# A nanobody against a Thermococcus DUF1292 protein

Near the C-terminus of the target, a DUF1292 domain-containing protein from Thermococcus, a phenylalanine shares a helix with several acidic residues, setting an oily ring beside negative charge.

Target sequence: MFVEYIMIDGEPAKVIEIEDKYALAESARNFYILLEGSDGKHYVAVKLSKREYTLPDALKEFYDFVRV

Starting nanobody: QVQLQESGGGLVQAGGSLRLSCTTSGLTFSNVLLSWFRQAPGEEREFVGAIVTLNDVADYADSVKGRFTISRDNAKNTFYLQMNSLKTEDTAVYYCAAREFGLGPRARRSYYWGQGTQVTVSS

The predicted pose of the binder on its target:
């Protein structure tokens, strides 16, 4: 089963959650909350260090962000 | 403690322009969502637009796209709403807001609001 990857600052990040124009992605060292622009490109809105954030913590942060 | 204070509201003729300012204190512009909302009498508060401080990507309500622009000045701890081609329908109290992210999984996040500034657009 293939999993979609996005390059962020030259590192691969795995897309693990999508909500509307937002996505949560995971690299080796970080989680990223991404925003898809009208141009179809993704932009980093929030960077979450894996030193501080587990996946459940990052998911909570992601859904708090997308709610408003 | 974090405080937000709007300024720049007033009376303006339709077709005119106005720039609102939101001066912040106690808030560092890193991993912050800076937003503008508005509320007309008898209506619910409406999202106007927001900017992400990490990379200055902005998003706007459809009703204001192409007419309103959000910007910021980190040195002044201030962000702005530039309103062009104003319509009578833009008449409302405008609020600035800030929401912090990425403070750690155990940090309490706060949503900070200004007190509002009146914008009145006359025909």
């Amino acid at each position: 089963m293939f999993v979609e990857y996005i390059m962020i600052d030259g590192e691969p990040a795995k897309v693990i959650e999508i909500e509307d124009k937002y996505a949560l992605a995971e690299s080796a060292r970080n989680f990223y909350i991404l925003l898809e622009g009208s141009d179809g490109k993704h932009y980093v809105a929030v960077k979450l260090s894996k030193r501080e954030y587990t996946l459940p913590d990052a998911l909570k942060e992601f859904y708090d962000f997308v709610r408003v | 403690q974090v405080q937000l204070q709007e300024s720049g509201g007033g009376l303006v003729q339709a077709g005119g322009s106005l720039r609102l300012s939101c001066t912040t204190s106690g808030l560092t512009f890193s991993n912050v969502l800076l937003s503008w909302f508005r509320q007309a009498p008898g209506e619910e508060r409406e999202f106007v637009g927001a900017i992400v401080t990490l990379n200055d990507v902005a998003d706007y309500a459809d009703s204001v796209k192409g007419r309103f622009t959000i910007s910021r000045d980190n040195a002044k701890n201030t962000f702005y709403l530039q309103m062009n081609s104003l319509k009578t329908e833009d008449t409302a109290v405008y609020y600035c807001a800030a929401r912090e992210f990425g403070l750690g999984p155990r940090a309490r996040r706060s949503y900070y609001w200004g007190q509002g500034t009146q914008v009145t657009v006359s025909s």

All structures and binding outcomes here were computed, not measured. Numbering runs sequentially along each chain rather than following an antibody scheme. Each candidate carried swaps in the template, the best nanobody up to that point. The first template had no reliable docking pose.

## 1. Pro105Glu

Glutamate replaced a CDR3 proline whose contacts were unknown. Predicted binding deteriorated. The candidate also lacked a reliable pose, leaving the cause open.

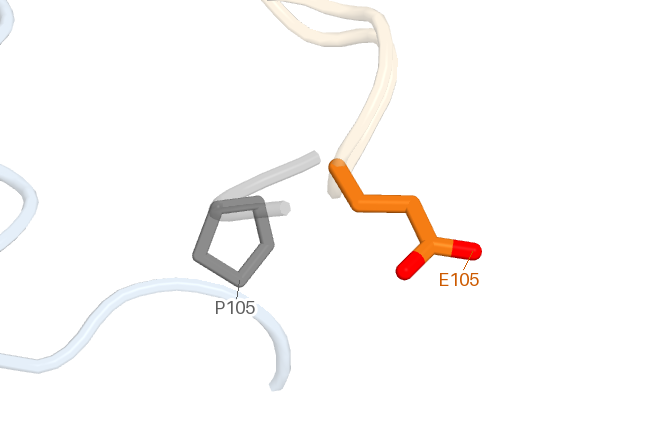
Pro105Glu, with the old binder overlaid on the new pose and no target residue nearby; close-ups show old side chains gray, new ones orange and target residues blue. Throughout, dashed lines are the polar contacts of just the one model drawn; the text counts only contacts that most of the models share.

## 2. Asn31His and Leu103Ile

These swaps altered CDR1 and CDR3, where neither residue had known partners. The candidate seemed, in the model, to bind less strongly than the template. Its placement stayed uncertain, and neither swap could be singled out.

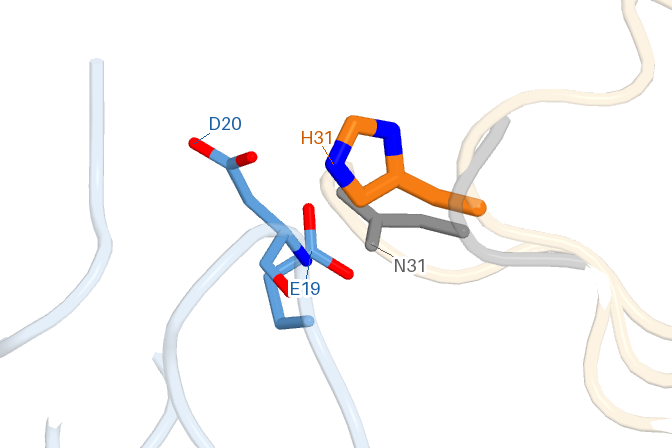
Asn31His near target Glu19 and Asp20, with the old binder overlaid on the new pose.

## 3. Leu54Met

A CDR2 leucine without assigned contacts became the more flexible methionine. The predicted grip neither tightened nor loosened. No dependable pose emerged, and leucine stayed.

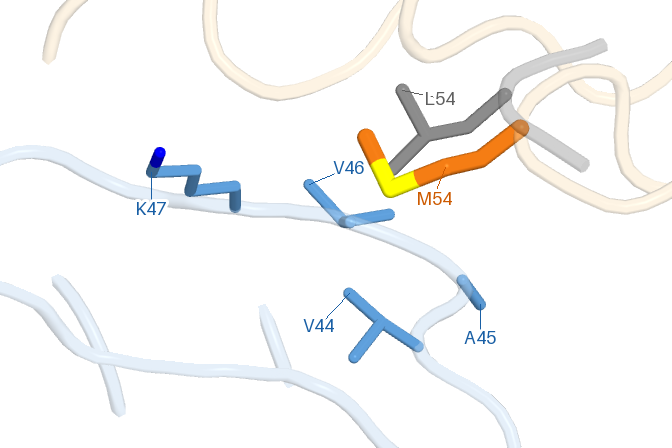
Leu54Met beside target Val44 through Lys47.

## 4. Glu100Gln

This swap removed a negative charge from CDR3, at a position with no established contacts. The candidate looked like neither a better nor a worse binder in the prediction. Docking remained unresolved, and glutamate was retained.

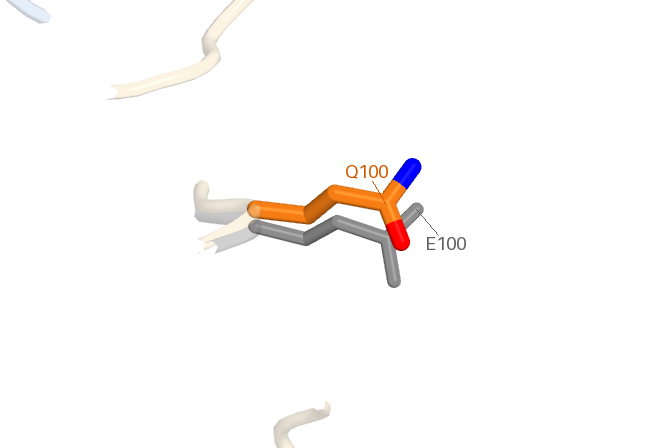
Glu100Gln, with no target residue close enough to draw.

## 5. Asn55Arg and Asp59Thr

CDR2 gained a positive charge and shed a negative one, both at residues with unknown partners. The computed verdict was weaker binding. Without a trustworthy pose, no structural explanation was available.

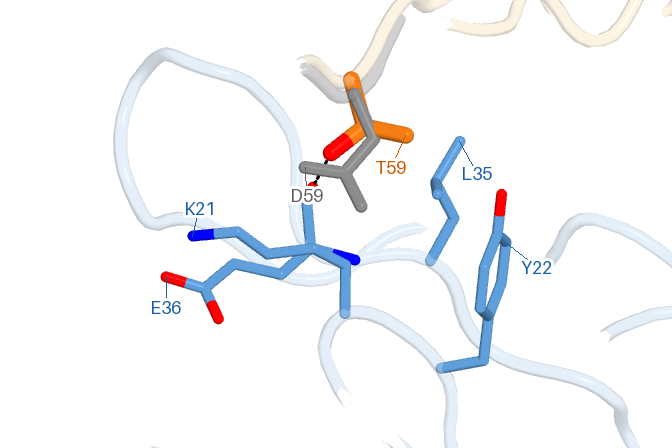
Asp59Thr near target Lys21, Tyr22, Leu35 and Glu36, with the old binder overlaid on the new pose.

## 6. Gly104Leu

Leucine replaced a CDR3 glycine whose surroundings were undefined. Affinity was estimated to be lower than the template's. The pose remained uncertain, although the loop may have needed glycine's flexibility.

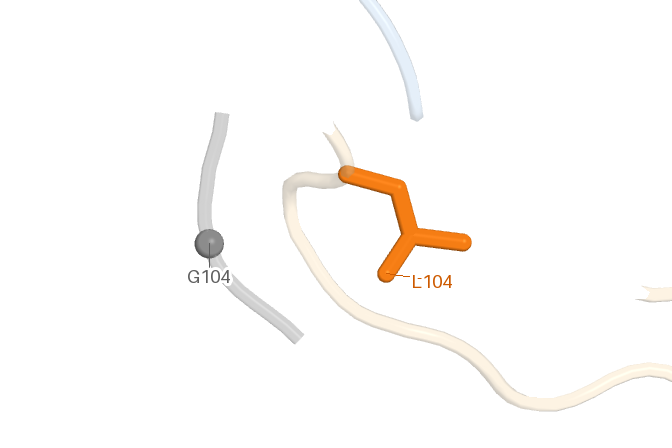
Gly104Leu, with the old binder overlaid on the new pose and no target residue nearby.

## 7. Phe29Ser

A CDR1 aromatic with no assigned contacts became a small polar residue. Predicted binding improved, and this candidate became the template. A credible pose appeared, yet Ser29 made no consistent contact with the target. The benefit was presumably indirect, perhaps through the shape of CDR1.

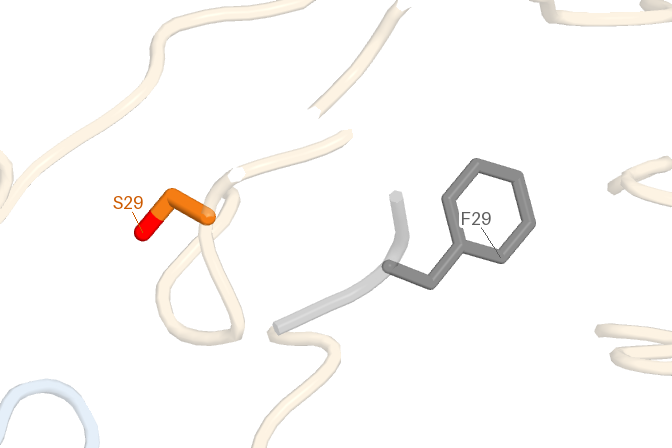
Phe29Ser, with the old binder overlaid on the new pose and no target residue nearby.

## 8. Arg99Lys

Lysine replaced a CDR3 arginine that only grazed target Asp64 and Val68. The candidate appeared, in the model, to bind more strongly, and the swap was kept. Lys99 hydrogen-bonded to the backbone of target Asp64. Since the charge was unchanged, its more compact tip probably fitted the helix end better.

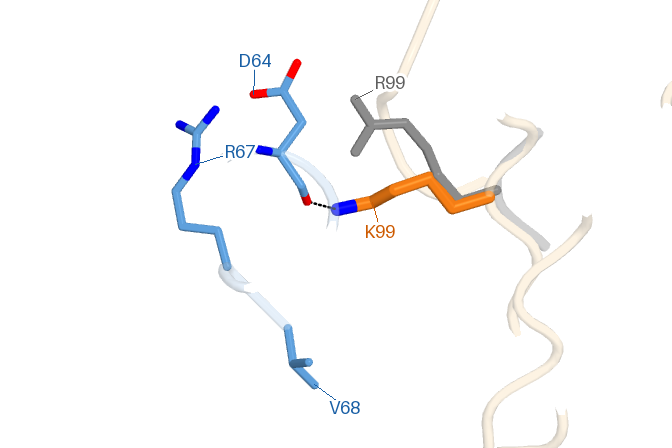
Arg99Lys beside target Asp64, Arg67 and Val68.

## 9. Asn31Val

Valine replaced the CDR1 asparagine, which rested against target Val46 and hydrogen-bonded to the backbone of Lys47. The predicted grip loosened greatly. The reliable pose vanished, plausibly because valine's short, branched side chain could not bond to that strand.

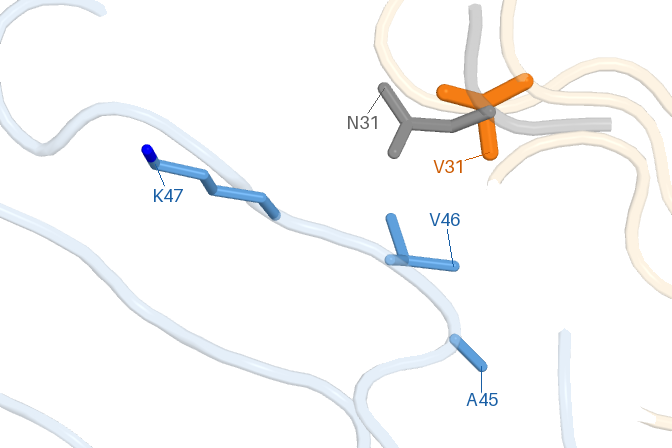
Asn31Val beside target Ala45, Val46 and Lys47.

## 10. Asn31Gln and Arg108Pro

The same asparagine, bound at target Val46 and Lys47, was lengthened, while a CDR3 arginine without lasting contacts became proline. The candidate looked like a far better binder in the prediction, and both swaps were carried forward.

Gln31 preserved the asparagine's interactions, and Pro108 made no stable contact. An unfavorable approach between binder Arg109 and target Lys60 disappeared, although another arose between binder Lys65 and target Lys21. Glutamine's reach or a stiffer CDR3 might have helped, but the contacts did not explain so large a gain.

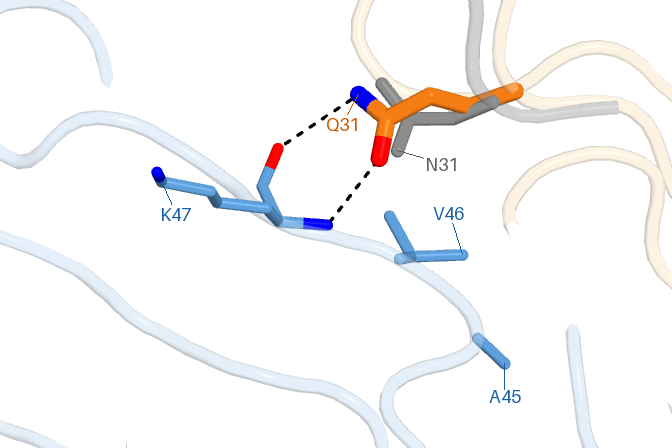
Asn31Gln beside target Ala45, Val46 and Lys47.

## 11. Asn55Ser and Ala107Val

In CDR2, Asn55 hydrogen-bonded to the backbone of target Val44, while Ala107 in CDR3 had no regular partner. With both swapped, the computed verdict was stronger binding, giving a new template.

Ser55 kept the bond, and Val107 still had no partner. Binder Lys99 gained a hydrogen bond to the backbone of target Arg67, and binder Tyr111 settled against target Val68, while binder Leu103 lost its backbone bond to target Tyr53. CDR3 had apparently shifted, though neither swap could be credited alone.

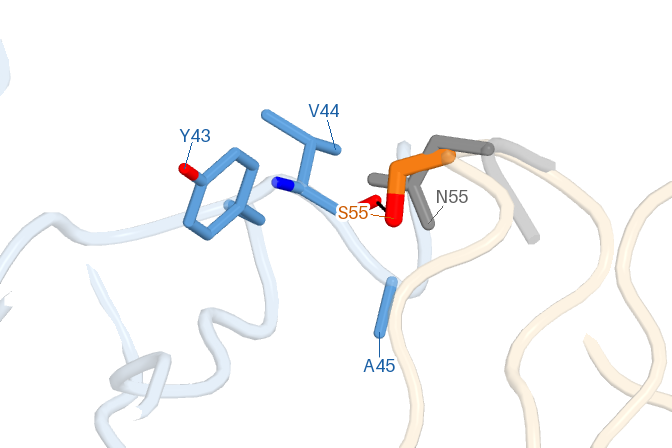
Asn55Ser beside target Tyr43, Val44 and Ala45.

## 12. Phe101Leu and Arg109Tyr

Both swaps lay in CDR3. Phe101 nestled against target Val46, Glu61, Asp64 and Phe65, while Arg109, again near target Lys60, formed salt bridges with Glu61 and Asp64. The candidate's affinity was estimated to be far below the template's.

Leu101 reached only target Val46 and Phe65. Tyr109 touched and hydrogen-bonded to target Glu61 but could not form salt bridges. Reduced packing, lost charge pairing or both were likely responsible.

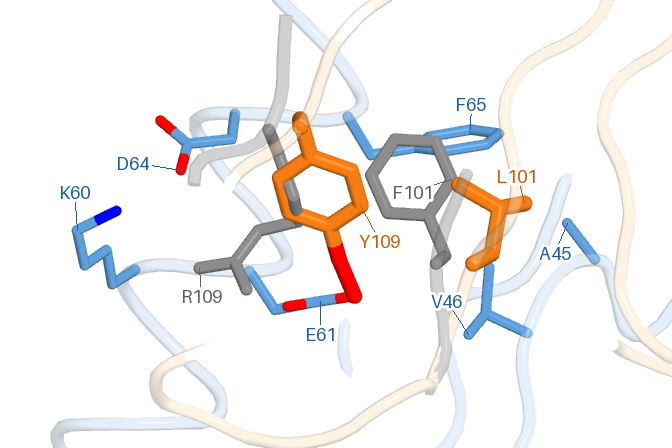
Phe101Leu and Arg109Tyr among target Val46, Lys60, Glu61, Asp64 and Phe65.

## 13. Phe101Tyr and Gly104Leu

A hydroxyl was added to the ring lying between target Val46 and the helix, and leucine replaced the glycine whose backbone bonded to target Tyr53. Predicted binding deteriorated sharply.

Tyr101 kept most of the packing and hydrogen-bonded to target Asp64, while Leu104 merely brushed target Glu52 and Tyr53. Binder Lys99 traded its bonds to the target backbone for a salt bridge with Asp64. The new polar contacts evidently did not compensate. Gly104Leu had also fared worse alone, so tyrosine was not necessarily at fault.

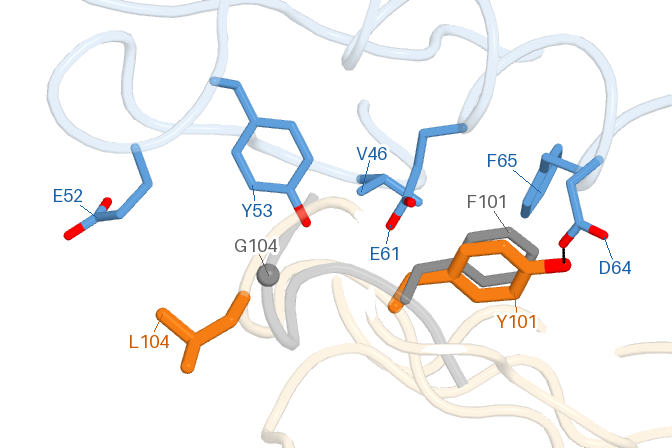
Phe101Tyr and Gly104Leu among target Val46, Glu52, Tyr53, Glu61, Asp64 and Phe65.

## 14. Gln31Phe

A ring replaced the CDR1 amide that touched target Val46 and bonded to the Lys47 backbone. The candidate seemed, in the model, to bind less strongly. Phe31 lay against both residues without the hydrogen bond, and binder Leu54 and Asp59 lost their packing with target Val46 and Leu35, respectively. As with valine, a nonpolar side chain appeared a poor substitute for an amide here.

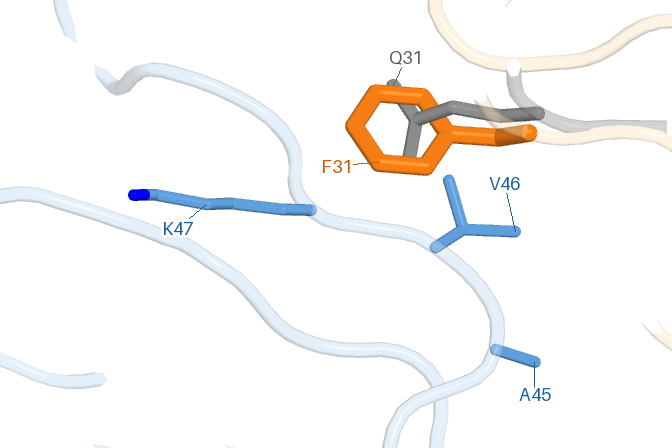
Gln31Phe beside target Ala45, Val46 and Lys47.

## 15. Phe101Gln and Gly102Ser

Polar residues replaced the CDR3 ring seated on target Val46 and Phe65 and the adjacent glycine, whose backbone bonded to target Glu61. The predicted grip loosened drastically. No reliable pose survived. Glutamine may have covered the hydrophobic patch poorly, or serine may have strained the loop.

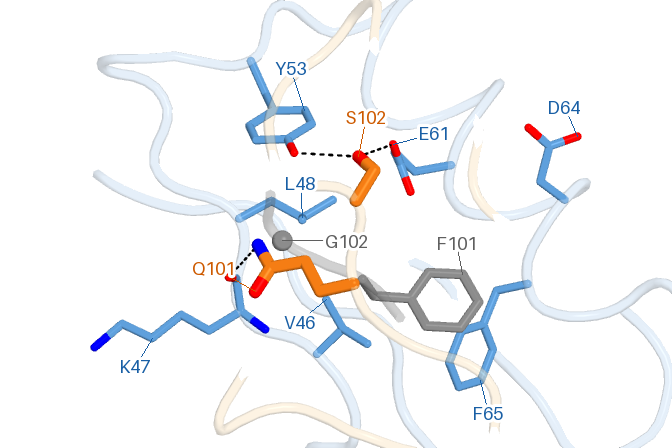
Phe101Gln and Gly102Ser among target Val46, Leu48, Tyr53, Glu61, Asp64 and Phe65.

## 16. Lys99Ser and Gly102Tyr

Lys99 bonded to the backbone of target Asp64 and Arg67, and Gly102 to target Glu61. With the former shortened and the latter enlarged, the candidate looked like a far worse binder in the prediction. Docking became uncertain. Serine probably lacked the reach, and tyrosine may have crowded the interface.

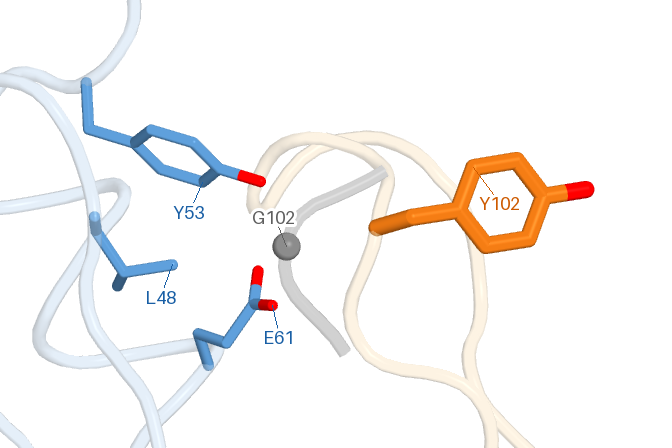
Gly102Tyr near target Leu48, Tyr53 and Glu61, with the variant overlaid on the template's pose.

## 17. Gln31Asn and Phe101Val

Gln31, bonded to the target Lys47 backbone, reverted to asparagine, and valine replaced the ring spanning target Val46 and Phe65. The computed verdict was much weaker binding, and the pose was lost. Asparagine had supported a pose earlier, making the missing ring the likelier cause, although the swaps were not separated.

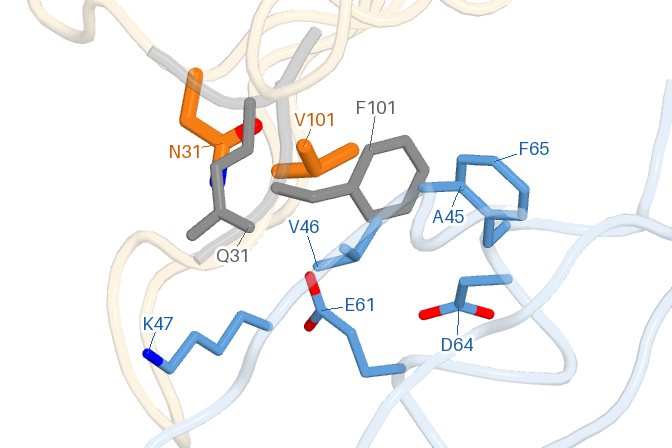
Gln31Asn and Phe101Val among target Val46, Lys47, Glu61, Asp64 and Phe65.

## 18. Ser55Ala

This swap removed the CDR2 hydroxyl that bonded to the backbone of target Val44. Affinity was estimated to be close to the template's, and serine stayed. Ala55 leaned against target Tyr43 instead, suggesting that the bond mattered little or that packing offset its loss.

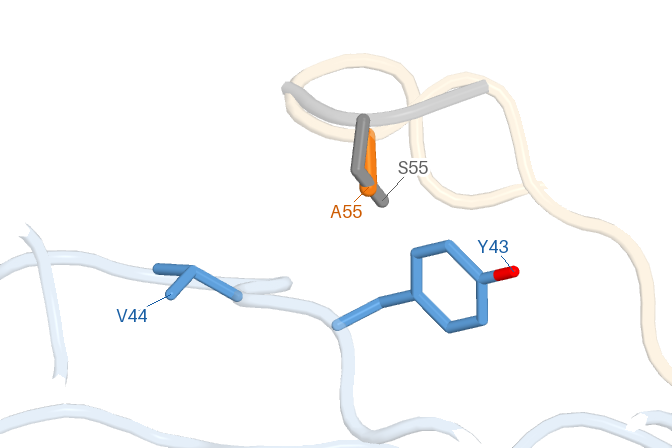
Ser55Ala beside target Tyr43 and Val44.

## The resulting design and its site

Candidate 11 was the best overall, carrying Phe29Ser, Asn31Gln, Asn55Ser, Arg99Lys, Ala107Val and Arg108Pro. It had a well-defined modelled interface and was predicted to bind far better than the starting nanobody.

Final nanobody: QVQLQESGGGLVQAGGSLRLSCTTSGLTSSQVLLSWFRQAPGEEREFVGAIVTLSDVADYADSVKGRFTISRDNAKNTFYLQMNSLKTEDTAVYYCAAKEFGLGPRVPRSYYWGQGTQVTVSS

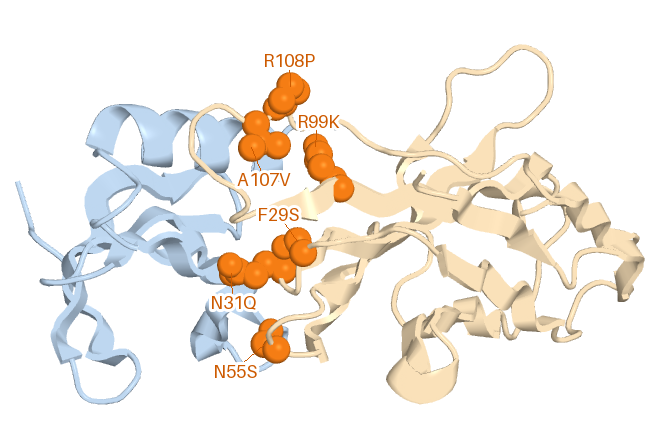
The final complex, with the target pale blue, the binder pale orange and side chains that differ from the start as orange spheres.

The predictions favored hydrophobic cover for target Val46 and Phe65, supplied by binder Phe101 with support from Leu33, Val52 and Leu54. Every candidate that replaced Phe101 fared far worse, though each also carried another swap. Along the target's strands, the predictions favored an amide at binder position 31 to bond with the Lys47 backbone, while serine and alanine served about equally at 55. Binder Asp59 paired with target Lys21 and Tyr22.

At the acidic helix, the favored design offered Lys99 to the backbone of target Asp64 and Arg67, and Arg109 to the carboxylates of Glu61 and Asp64. Glycines at binder positions 102 and 104 bonded through their backbones to target Glu61 and Tyr53. Serine was preferred to phenylalanine at binder position 29, despite making no lasting contact.

The predictions argued against nonpolar side chains at binder position 31 and leucine at 104. Less certainly, because the swaps came in pairs, they discouraged replacing Phe101, enlarging Gly102 or removing the positive charge at 99 or 109.